Arginine is the residue that stands out at this site on an Actinomycetota methionyl-tRNA formyltransferase. It recurs through the surface loops, alongside lysines, glycines and a few hydrophobic side chains. The binder is a 76-residue minibinder. All structures and binding outcomes here come from computation, not measurement.

Target sequence: MSPADQPRRIAFLGSPALAVPVLEALVGHGYEVPLVVTRADKRRGRGGELSPSPVKAAAQRLGLAVTDQVDELLEVGADVGVVVAFGRIIKPHVLTQVPLVNLHFSLLPRWRGAAPVERAILAGDHRTGVCLMDVAQELDTGGVYRRAEVEIGPDETLEELRSRLVALGTALLVDALHEGLGPPEPQVGEPTYAAKVDPAELRLDWARSAVELSRVVRLGRAWTTAAGRRLIVWRSRLGDGALEGPPGTLAGTSVATGQGSLELLEVQPEGRGRQAAEAWRRGARVADGEQLGR

Starting binder: MTKFDEFAEIAENLSPEELLKLVEAYFDSRDDGMYDDFLSSSENKELIEYYRSGELSPKQFLQYALFFLDDDDFDQ

The two are predicted to dock like this:
């Protein structure tokens, strides 16, 4: 279903924290938001209390109606629904009655799915972007109304890139709603898929290359062990060359890898705060030659 | 290769019940209790029924089911 040329009543569909600035911007630009659709409350980990999604918390703070029932969209007379990281099926009877547009953080058809920003970094992409697209039944397959590209910095973290993409996408969305969307263009090319990052992927496997490991570090919360204790690696840099010893061998703040070496810049030992890797080495009872990841 | 890629390669040859068991095993391997939460959610019950009815391909089902693990997008 095609969106109106000059929408005023905008439903919002989204769940995670990255979607919140988009919702806030719609309200801040004076759009009426008659309904926010988000996921049901759920626990954070085993035994935790049920908690609202970040989008639900924001909707409540903004005094907006919020539901976890997609079918309520049919009752509010929205000119268009804006979808950001919603991740729930939207059935044909809704798609045929409410025009929906999705803000997606990749250059489609590359990185369809849940984790487009993460996978762009992990793959070593030099460029990424945002697409504003039509919502189809198959995830992330709709035609594209607008796109914008950015370069990914070689040391840019997930947090930094995500913040830039959200800001870019928000501006793109607001401009498109003001100008009128026009017809979408079909996606062209071979798709790739951005599955959610598994927690096991954040564990640093020192047998991999330093280049690959640096990309995991850039996601944030990459971790290893040192003398049996957990160590988060927040920042790293490619070393000048290989180090002696098997993968994982520590020399100063540098670590041997399967190919090349990785210099640790900022770490967080278990039970401690983030600190410079040099400070960690001075305070830690971890000898040169210790093999990380044991 | 991601878990999605692994599951998607074999999913077309599985019955809905076989695929659901595979997804359960993956959730259980994470040892975080998310499968009980997945099954108890009305939205996920609806997703499962929509898949069982033939309205979703195995690949579409996997995409939506694995999104359930997404509530901690590095947002702590």
């Amino acid at each position: 279903m095609s969106p109106a040329d000059q929408p005023r009543r905008i439903a919002f569909l989204g769940s995670p924290a990255l979607a919140v600035p988009v919702l806030e911007a719609l309200v801040g630009h004076g759009y009426e938001v008659p309904l926010v659709v988000t996921r049901a409350d759920k626990r954070r980990g085993r035994g935790g209390e049920l908690s609202p999604s970040p989008v639900k918390a924001a909707a409540q703070r903004l005094g907006l109606a919020v539901t976890d029932q997609v079918d309520e969209l049919l009752e509010v007379g929205a000119d268009v629904g804006v979808v950001v990281a919603f991740g729930r099926i939207i059935k044909p009877h809704v798609l045929t009655q409410v025009p929906l547009v999705n803000l997606h953080f990749s250059l489609l058809p590359r990185w369809r799915g849940a984790a487009p920003v993460e996978r762009a970094i992990l793959a070593g992409d030099h460029r990424t972007g945002v697409c504003l697209m039509d919502v189809a039944q198959e995830l992330d397959t709709g035609g594209v109304y607008r796109r914008a590209e950015v370069e990914i910095g070689p040391d840019e973290t997930l947090e930094e890139l995500r913040s830039r993409l959200v800001a870019l996408g928000t501006a793109l969305l607001v401009d498109a709603l003001h100008e009128g969307l026009g017809p979408p263009e079909p996606q062209v090319g071979e798709p790739t898929y951005a599955a959610k990052v598994d927690p096991a992927e954040l564990r640093l496997d020192w047998a991999r290359s330093a280049v690959e490991l640096s990309r995991v570090v850039r996601l944030g919360r990459a971790w290893t062990t040192a003398a049996g204790r957990r160590l988060i690696v927040w920042r790293s840099r490619l070393g000048d060359g290989a180090l002696e010893g098997p993968p994982g061998t520590l020399a100063g703040t540098s670590v041997a890898t399967g190919q090349g070496s990785l210099e640790l810049l900022e770490v967080q030992p278990e039970g401690r705060g983030r600190q410079a890797a040099e400070a960690w080495r001075r305070g830690a009872r971890v000898a040169d030659g210790e093999q990380l990841g044991r | 290769m991601t878990k999605f890629d692994e599951f998607a390669e074999i999913a077309e040859n599985l019955s809905p019940e076989e695929l659901l068991k595979l997804v359960e095993a993956y959730f259980d391997s994470r040892d975080d209790g998310m499968y009980d939460d997945f099954l108890s959610s009305s939205e996920n019950k609806e997703l499962i029924e929509y898949y069982r009815s033939g309205e979703l391909s195995p690949k579409q089902f996997l995409q939506y089911a694995l999104f359930f693990l997404d509530d901690d997008d590095f947002d702590q």

In the starting model, the binder's D31, D37, E43, E46 and D70 form salt bridges with the target's R46, R43, R88, K91 and K196, respectively. Aromatic side chains from binder helices 4 and 5 rest against the target loop around I89. Each design is made from the parent sequence, meaning the best one so far, and compared with it.

## Design 1: positions 30, 67 and 71

The mutations are R to L at position 30, F to A at position 67 and D to P at position 71. So, this variant versus the parent sequence: they are predicted to bind about the same.

The binder's F67 lies against the target's G87, A114 and L139, whereas alanine only grazes K42. Positions 30 and 71 contribute little contact before or after. The binder shifts, and its E46 leaves the target's K91. The individual effects cannot be separated, and none of these mutations is kept.

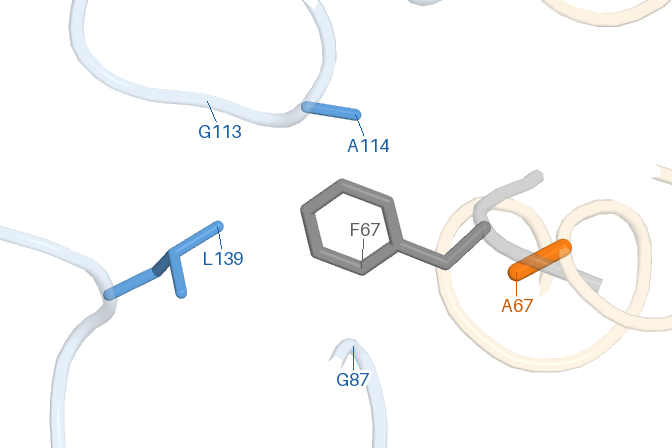
F to A at position 67 near the target's G87, A114 and L139, with the old side chain gray, the new one orange and target residues blue. Dashes in these pictures mark polar contacts in a single prediction; the text follows the consensus of the predictions, so the two can differ.

## Design 2: position 43

With E to Y at position 43, predicted binding is weaker than for the parent sequence. The glutamate, on helix 4, forms a salt bridge with the target's R88 and a hydrogen bond to the backbone of A40. Tyrosine is bulkier and uncharged, so it probably fits this spot poorly, though the variant has no reliable pose to check. Glutamate stays.

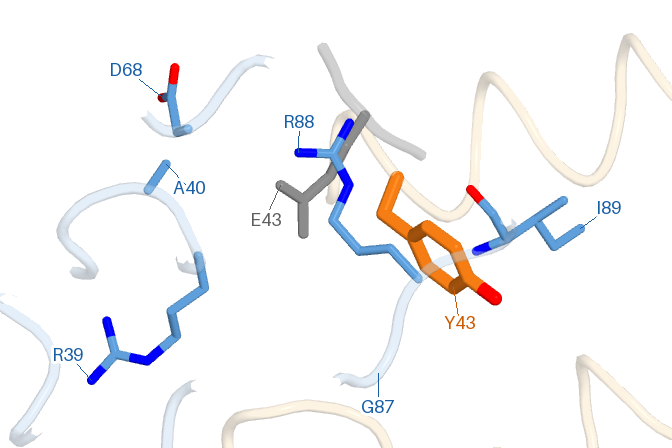
E to Y at position 43, with the target's A40, D68 and R88.

## Design 3: position 75

D to H at position 75 leaves predicted affinity about level with the parent sequence. In the binder's tail, aspartate brushes the target's R44 and histidine brushes R221. Neither is closely engaged, which may explain the indifference. The mutation is not kept.

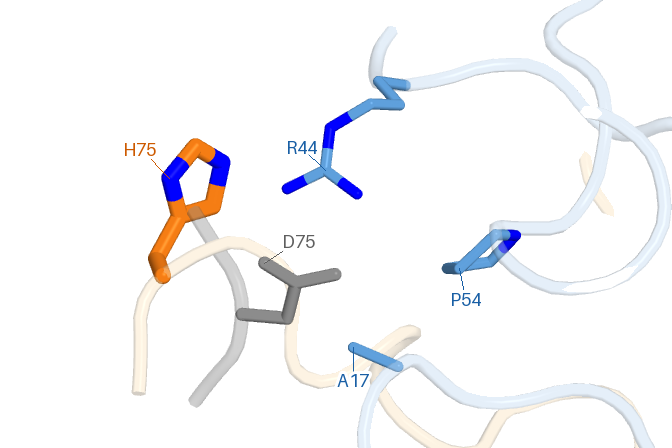
D to H at position 75, with the target's A17, R44 and P54.

## Design 4: position 63

For Q to H at position 63, the variant is predicted to bind tighter than the parent sequence. Glutamine on helix 5 hardly reaches the target's L139, while histidine settles against G113, A114 and L139. A flat ring plausibly suits the shallow surface that glycine and alanine offer. The pose also moves, giving the binder's D72 a salt bridge with the target's R39. This becomes the parent sequence.

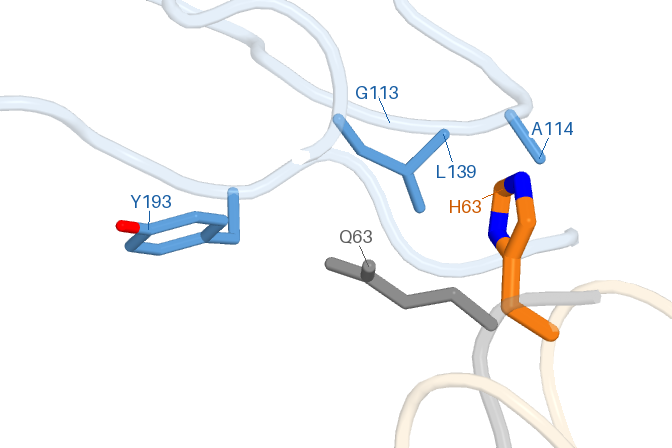
Q to H at position 63, with the target's G113, A114, L139 and Y193.

## Design 5: position 74

With F to L at position 74, modelled binding is weaker than for the parent sequence. The tail phenylalanine lies against the target's R162, and leucine finds no lasting partner. The binder's D70 also loses its links to the target's K42 and K196. The ring may help position the tail in this pose, and it is retained.

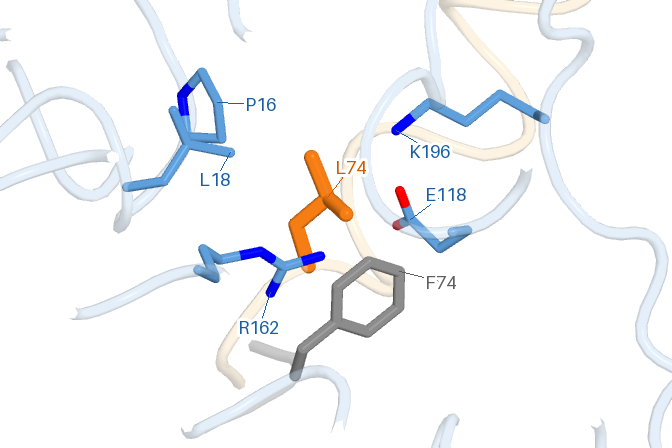
F to L at position 74 near the target's L18 and R162, with the old binder laid onto the new pose.

## Design 6: position 43

E to D at position 43 lowers predicted affinity relative to the parent sequence. Aspartate keeps the salt bridge to the target's R88 and avoids glutamate's close approach to the like-charged D68, so the local contacts don't explain the loss. However, the binder shifts, and its D70 lets go of the target's K42 and K196. Perhaps the shorter side chain reaches R88 only at a cost elsewhere. Glutamate stays.

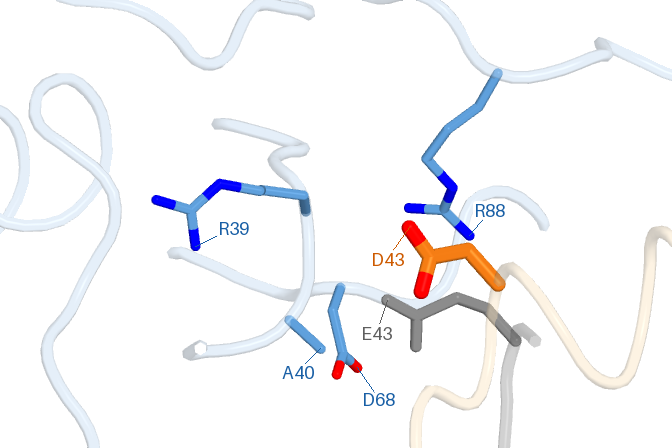
E to D at position 43, with the target's R39, D68 and R88.

## Design 7: position 68

With F to A at position 68, the prediction is weaker binding than for the parent sequence. This helix 5 phenylalanine rests on the target's K42, and its backbone hydrogen-bonds to the same lysine. A ring can cover lysine's hydrocarbon stem as a methyl group cannot, which may be what is missed, although the variant's placement is uncertain. Phenylalanine stays.

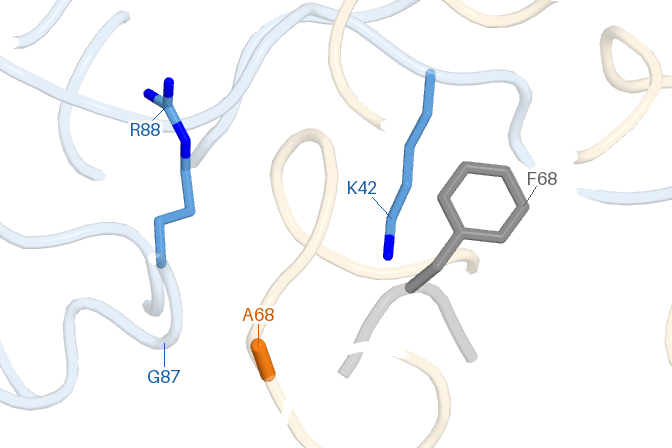
F to A at position 68 near the target's K42 and R88, with the variant laid onto the earlier design's pose.

## Design 8: positions 46, 72 and 74

With E to N at position 46, D to W at position 72 and F to Q at position 74, predicted binding is weaker than for the parent sequence.

Removing the acids at 46 and 72 ends their salt bridges to the target's K91 and R39. Tryptophan lies against K42 and R44 instead, and glutamine only skims R162, where phenylalanine had rested. As the pose moves, the binder's D75 picks up the target's R39, but its D37 loses R43. Shedding acids against a basic surface is a plausible cost, though no single mutation can be blamed. None is kept.

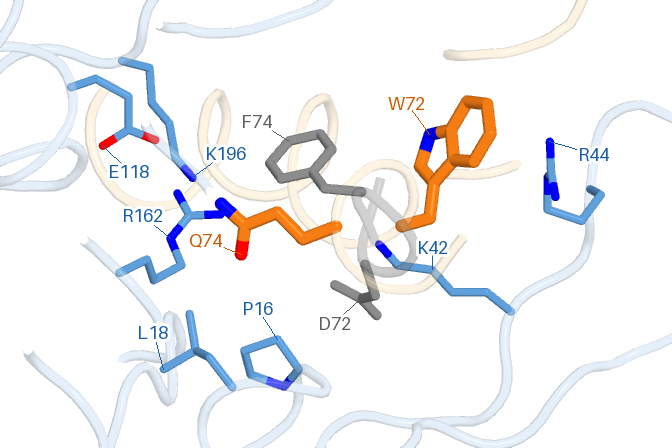
D to W at position 72 and F to Q at position 74, with the target's K42, R44 and R162.

## Design 9: position 67

F to A at position 67, this time alone, raises predicted affinity far above the parent sequence. Phenylalanine contacts the target's G87 and A114, while alanine touches just G87. At the binder's N-terminus, T2 and K3 now reach the target's A195 and D198.

Design 1 included this mutation without a gain, but it carried other changes and lacked H63. Since H63 also uses the target's A114, removing a neighbouring ring may relieve crowding, though that is an inference. This becomes the parent sequence.

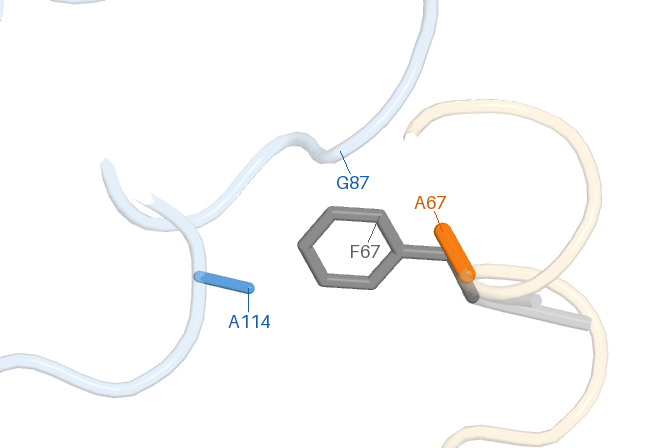
F to A at position 67, with the target's G87 and A114.

## Design 10: position 37

For D to K at position 37, the variant is predicted to bind far more weakly than the parent sequence. The helix 3 aspartate pairs with the target's R43, whereas lysine scarcely touches it. The binder moves, and its D31 loses a hydrogen bond to the backbone of the target's R46. Repulsion from this arginine-rich loop is the likely cause. Aspartate stays.

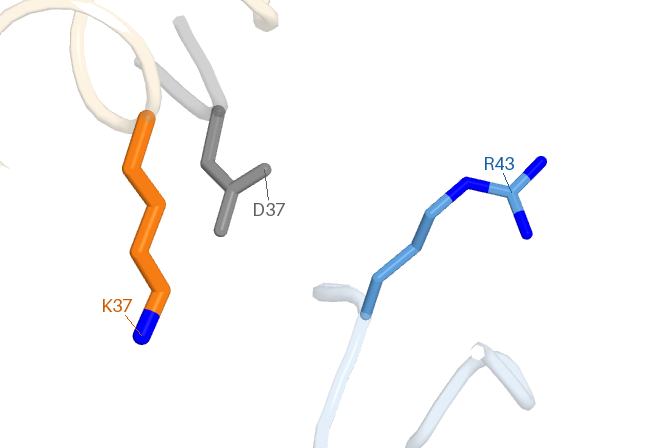
D to K at position 37, with the target's R43.

## Design 11: position 73

With D to Y at position 73, computed binding is much weaker than for the parent sequence. Aspartate forms a salt bridge with the target's R44, and tyrosine makes no consistent contact. The binder's D70 also loses its bridge to the target's K196. The charge seems to tether the tail, and the mutation is dropped.

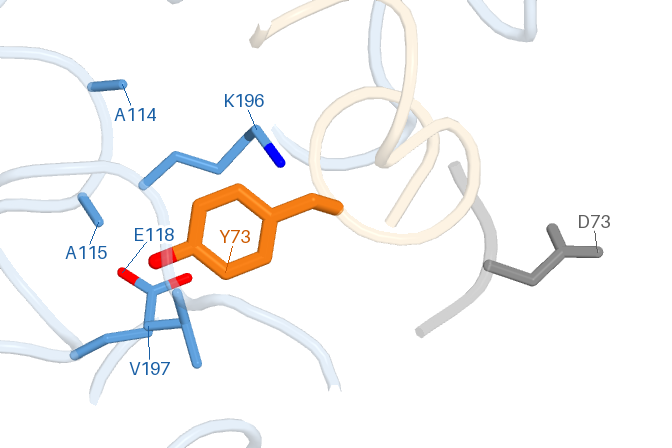
D to Y at position 73 near the target's A114, E118 and K196, with the old binder laid onto the new pose.

## Design 12: position 37

D to N at position 37 gives about the same predicted affinity as the parent sequence. Asparagine gives up the salt bridge but still rests on the target's R43, and a shift brings the binder's D73 against the target's S15, P16 and R39. Read with design 10, this suggests that neutrality is tolerated here while positive charge is costly. The parent sequence is unchanged.

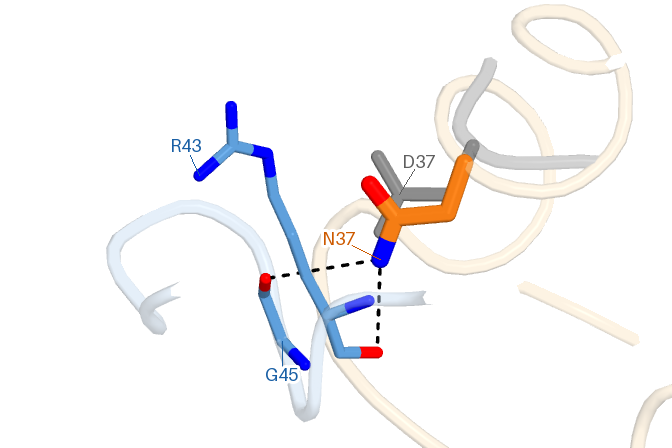
D to N at position 37, with the target's R43 and G45.

## Design 13: position 74

For F to L at position 74 on the current parent sequence, the two are predicted to bind about equally. Phenylalanine now lies against the target's R221, and leucine lightly touches R162 and R221. Unlike in design 5, D70 on the binder is not dislodged, so the ring's value appears to depend on how the tail sits. The mutation is not kept.

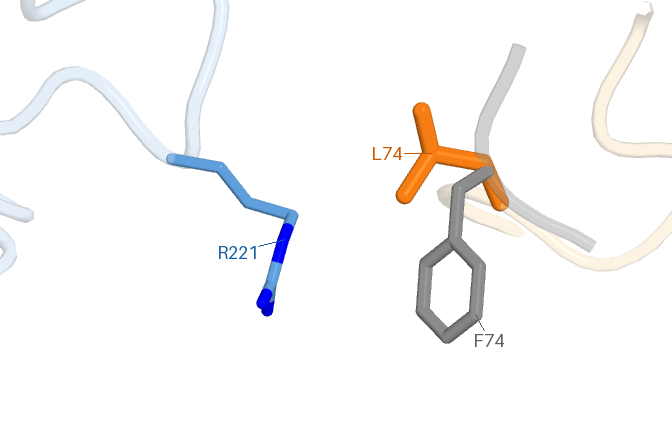
F to L at position 74, with the target's R221.

## Design 14: positions 33, 64 and 74

With G to H at position 33, Y to M at position 64 and F to I at position 74, predicted binding is far weaker than for the parent sequence, and no dependable pose emerges.

In the parent sequence, the binder's G33 grazes the target's R46, Y64 lies across R88 and I89, and F74 meets R221. Losing the broad tyrosine ring could matter, as could losing a flexible loop glycine, but this design cannot distinguish the causes. None of the mutations is kept.

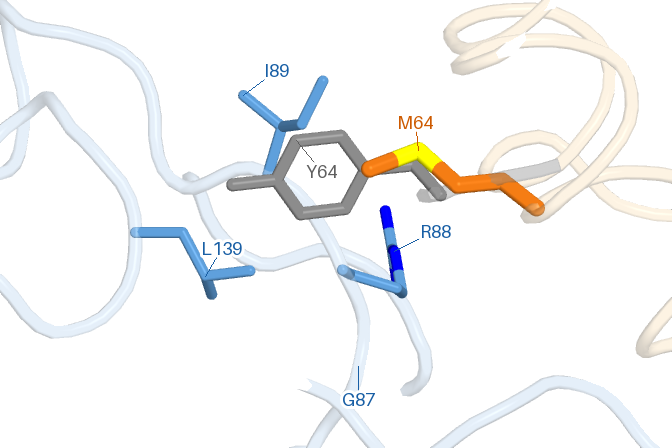
Y to M at position 64, with the target's G87, R88, I89 and L139.

## Design 15: position 63

H to V at position 63 sharply lowers predicted affinity relative to the parent sequence. Histidine covers the target's A114 and L139, while valine only just reaches L139. The binder's K3 and F4 also lose the target's D198 and A195. Since glutamine made similarly little contact, ring shape probably matters more than hydrophobicity alone. Histidine stays.

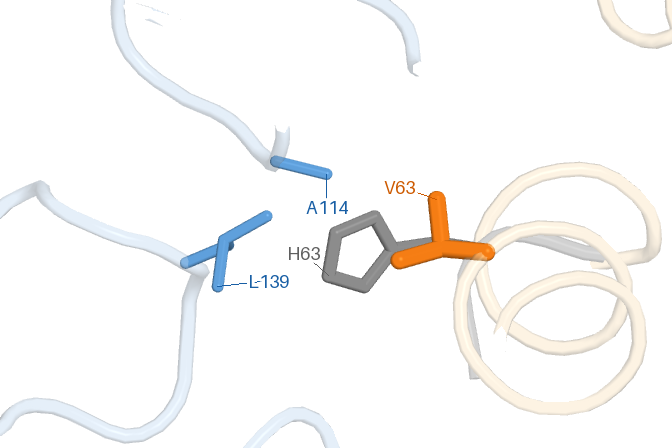
H to V at position 63, with the target's A114 and L139.

## Design 16: position 76

For Q to N at position 76, predicted binding is about the same as for the parent sequence. The terminal glutamine has no stable partner, and asparagine hydrogen-bonds to the target's R44. An exposed bond at a mobile chain end may be worth little. The mutation is not kept.

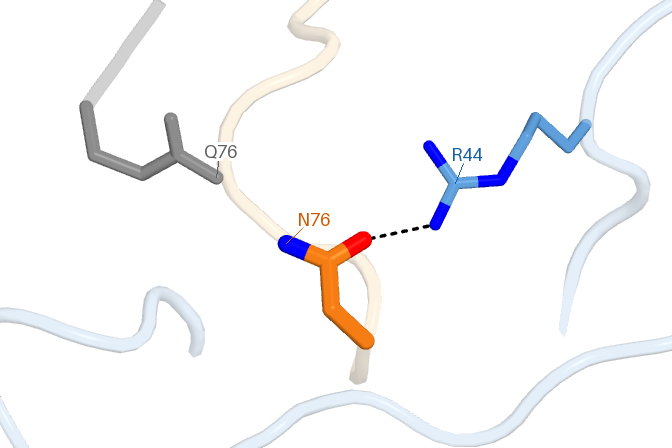
Q to N at position 76 near the target's R44, with the old binder laid onto the new pose.

## Design 17: positions 2, 40 and 56

With T to A at position 2, S to E at position 40 and L to I at position 56, predicted binding is stronger than for the parent sequence.

Alanine loosens position 2's contact with the target's A195. Glutamate on helix 3 adds a salt bridge to R43, where serine had no steady partner, and isoleucine rests on I89 as leucine did. The pose shifts, and the binder's Q60 gains a hydrogen bond to the backbone of the target's Q137. The new acid suits the basic loop, but its share of the gain is not isolated. All three mutations are kept.

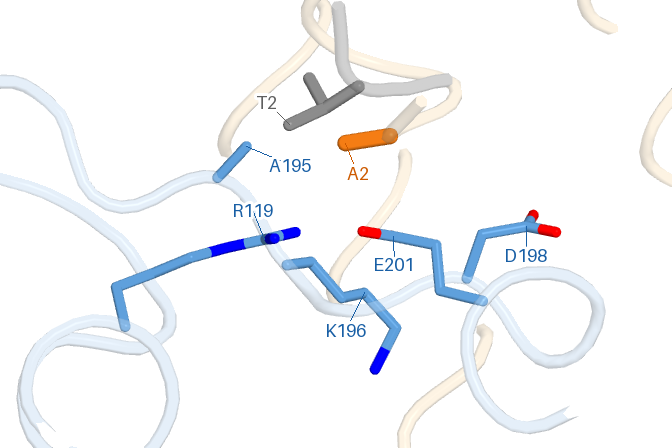
T to A at position 2, with the target's R119, A195, K196 and E201.

## The resulting binder

Design 17 is the best overall, with a confidently modelled interface and far stronger predicted binding than the start. It combines its own mutations with H63 and A67.

Final binder: MAKFDEFAEIAENLSPEELLKLVEAYFDSRDDGMYDDFLESSENKELIEYYRSGEISPKQFLHYALAFLDDDDFDQ

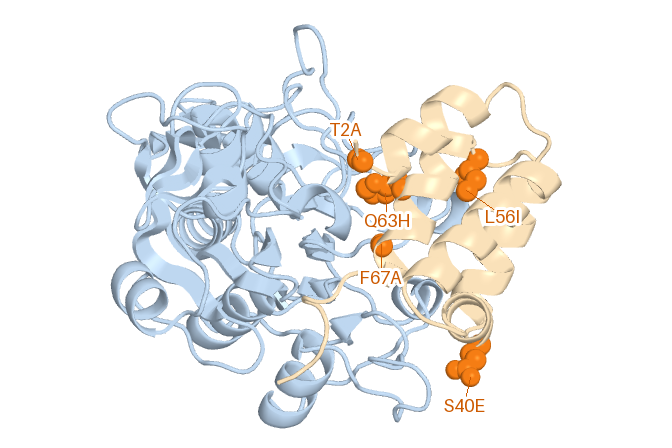
The whole final complex, with the target pale blue, the binder pale orange and side chains that differ from the start as orange spheres.

## What this target wants

The predictions favor a binder with acids facing the target's basic loops and well-placed rings on helix 5. At binder position 63, they favor histidine over glutamine or valine for the target's G113, A114 and L139, with a small alanine nearby at 67. Phenylalanine at 68 covers the target's K42. The binder's Y50, I56 and Y64 gather around the target's I89, though none was tested alone.

Among the acids, the predictions favor glutamate at 43 for the target's R88, and aspartate at 73, which pairs with R39 and K42 in the final model. The binder's D37 and E40 face the target's R43, with asparagine tolerated at 37, while D32 and D70 pair with the target's R46 and K196. Position 74 depends on context, and the changes tried at 75 and 76 make little difference.

The predictions argue against positive charge at 37, a shorter acid at 43, tyrosine at 43 or 73, and small side chains in place of the rings at 63 and 68.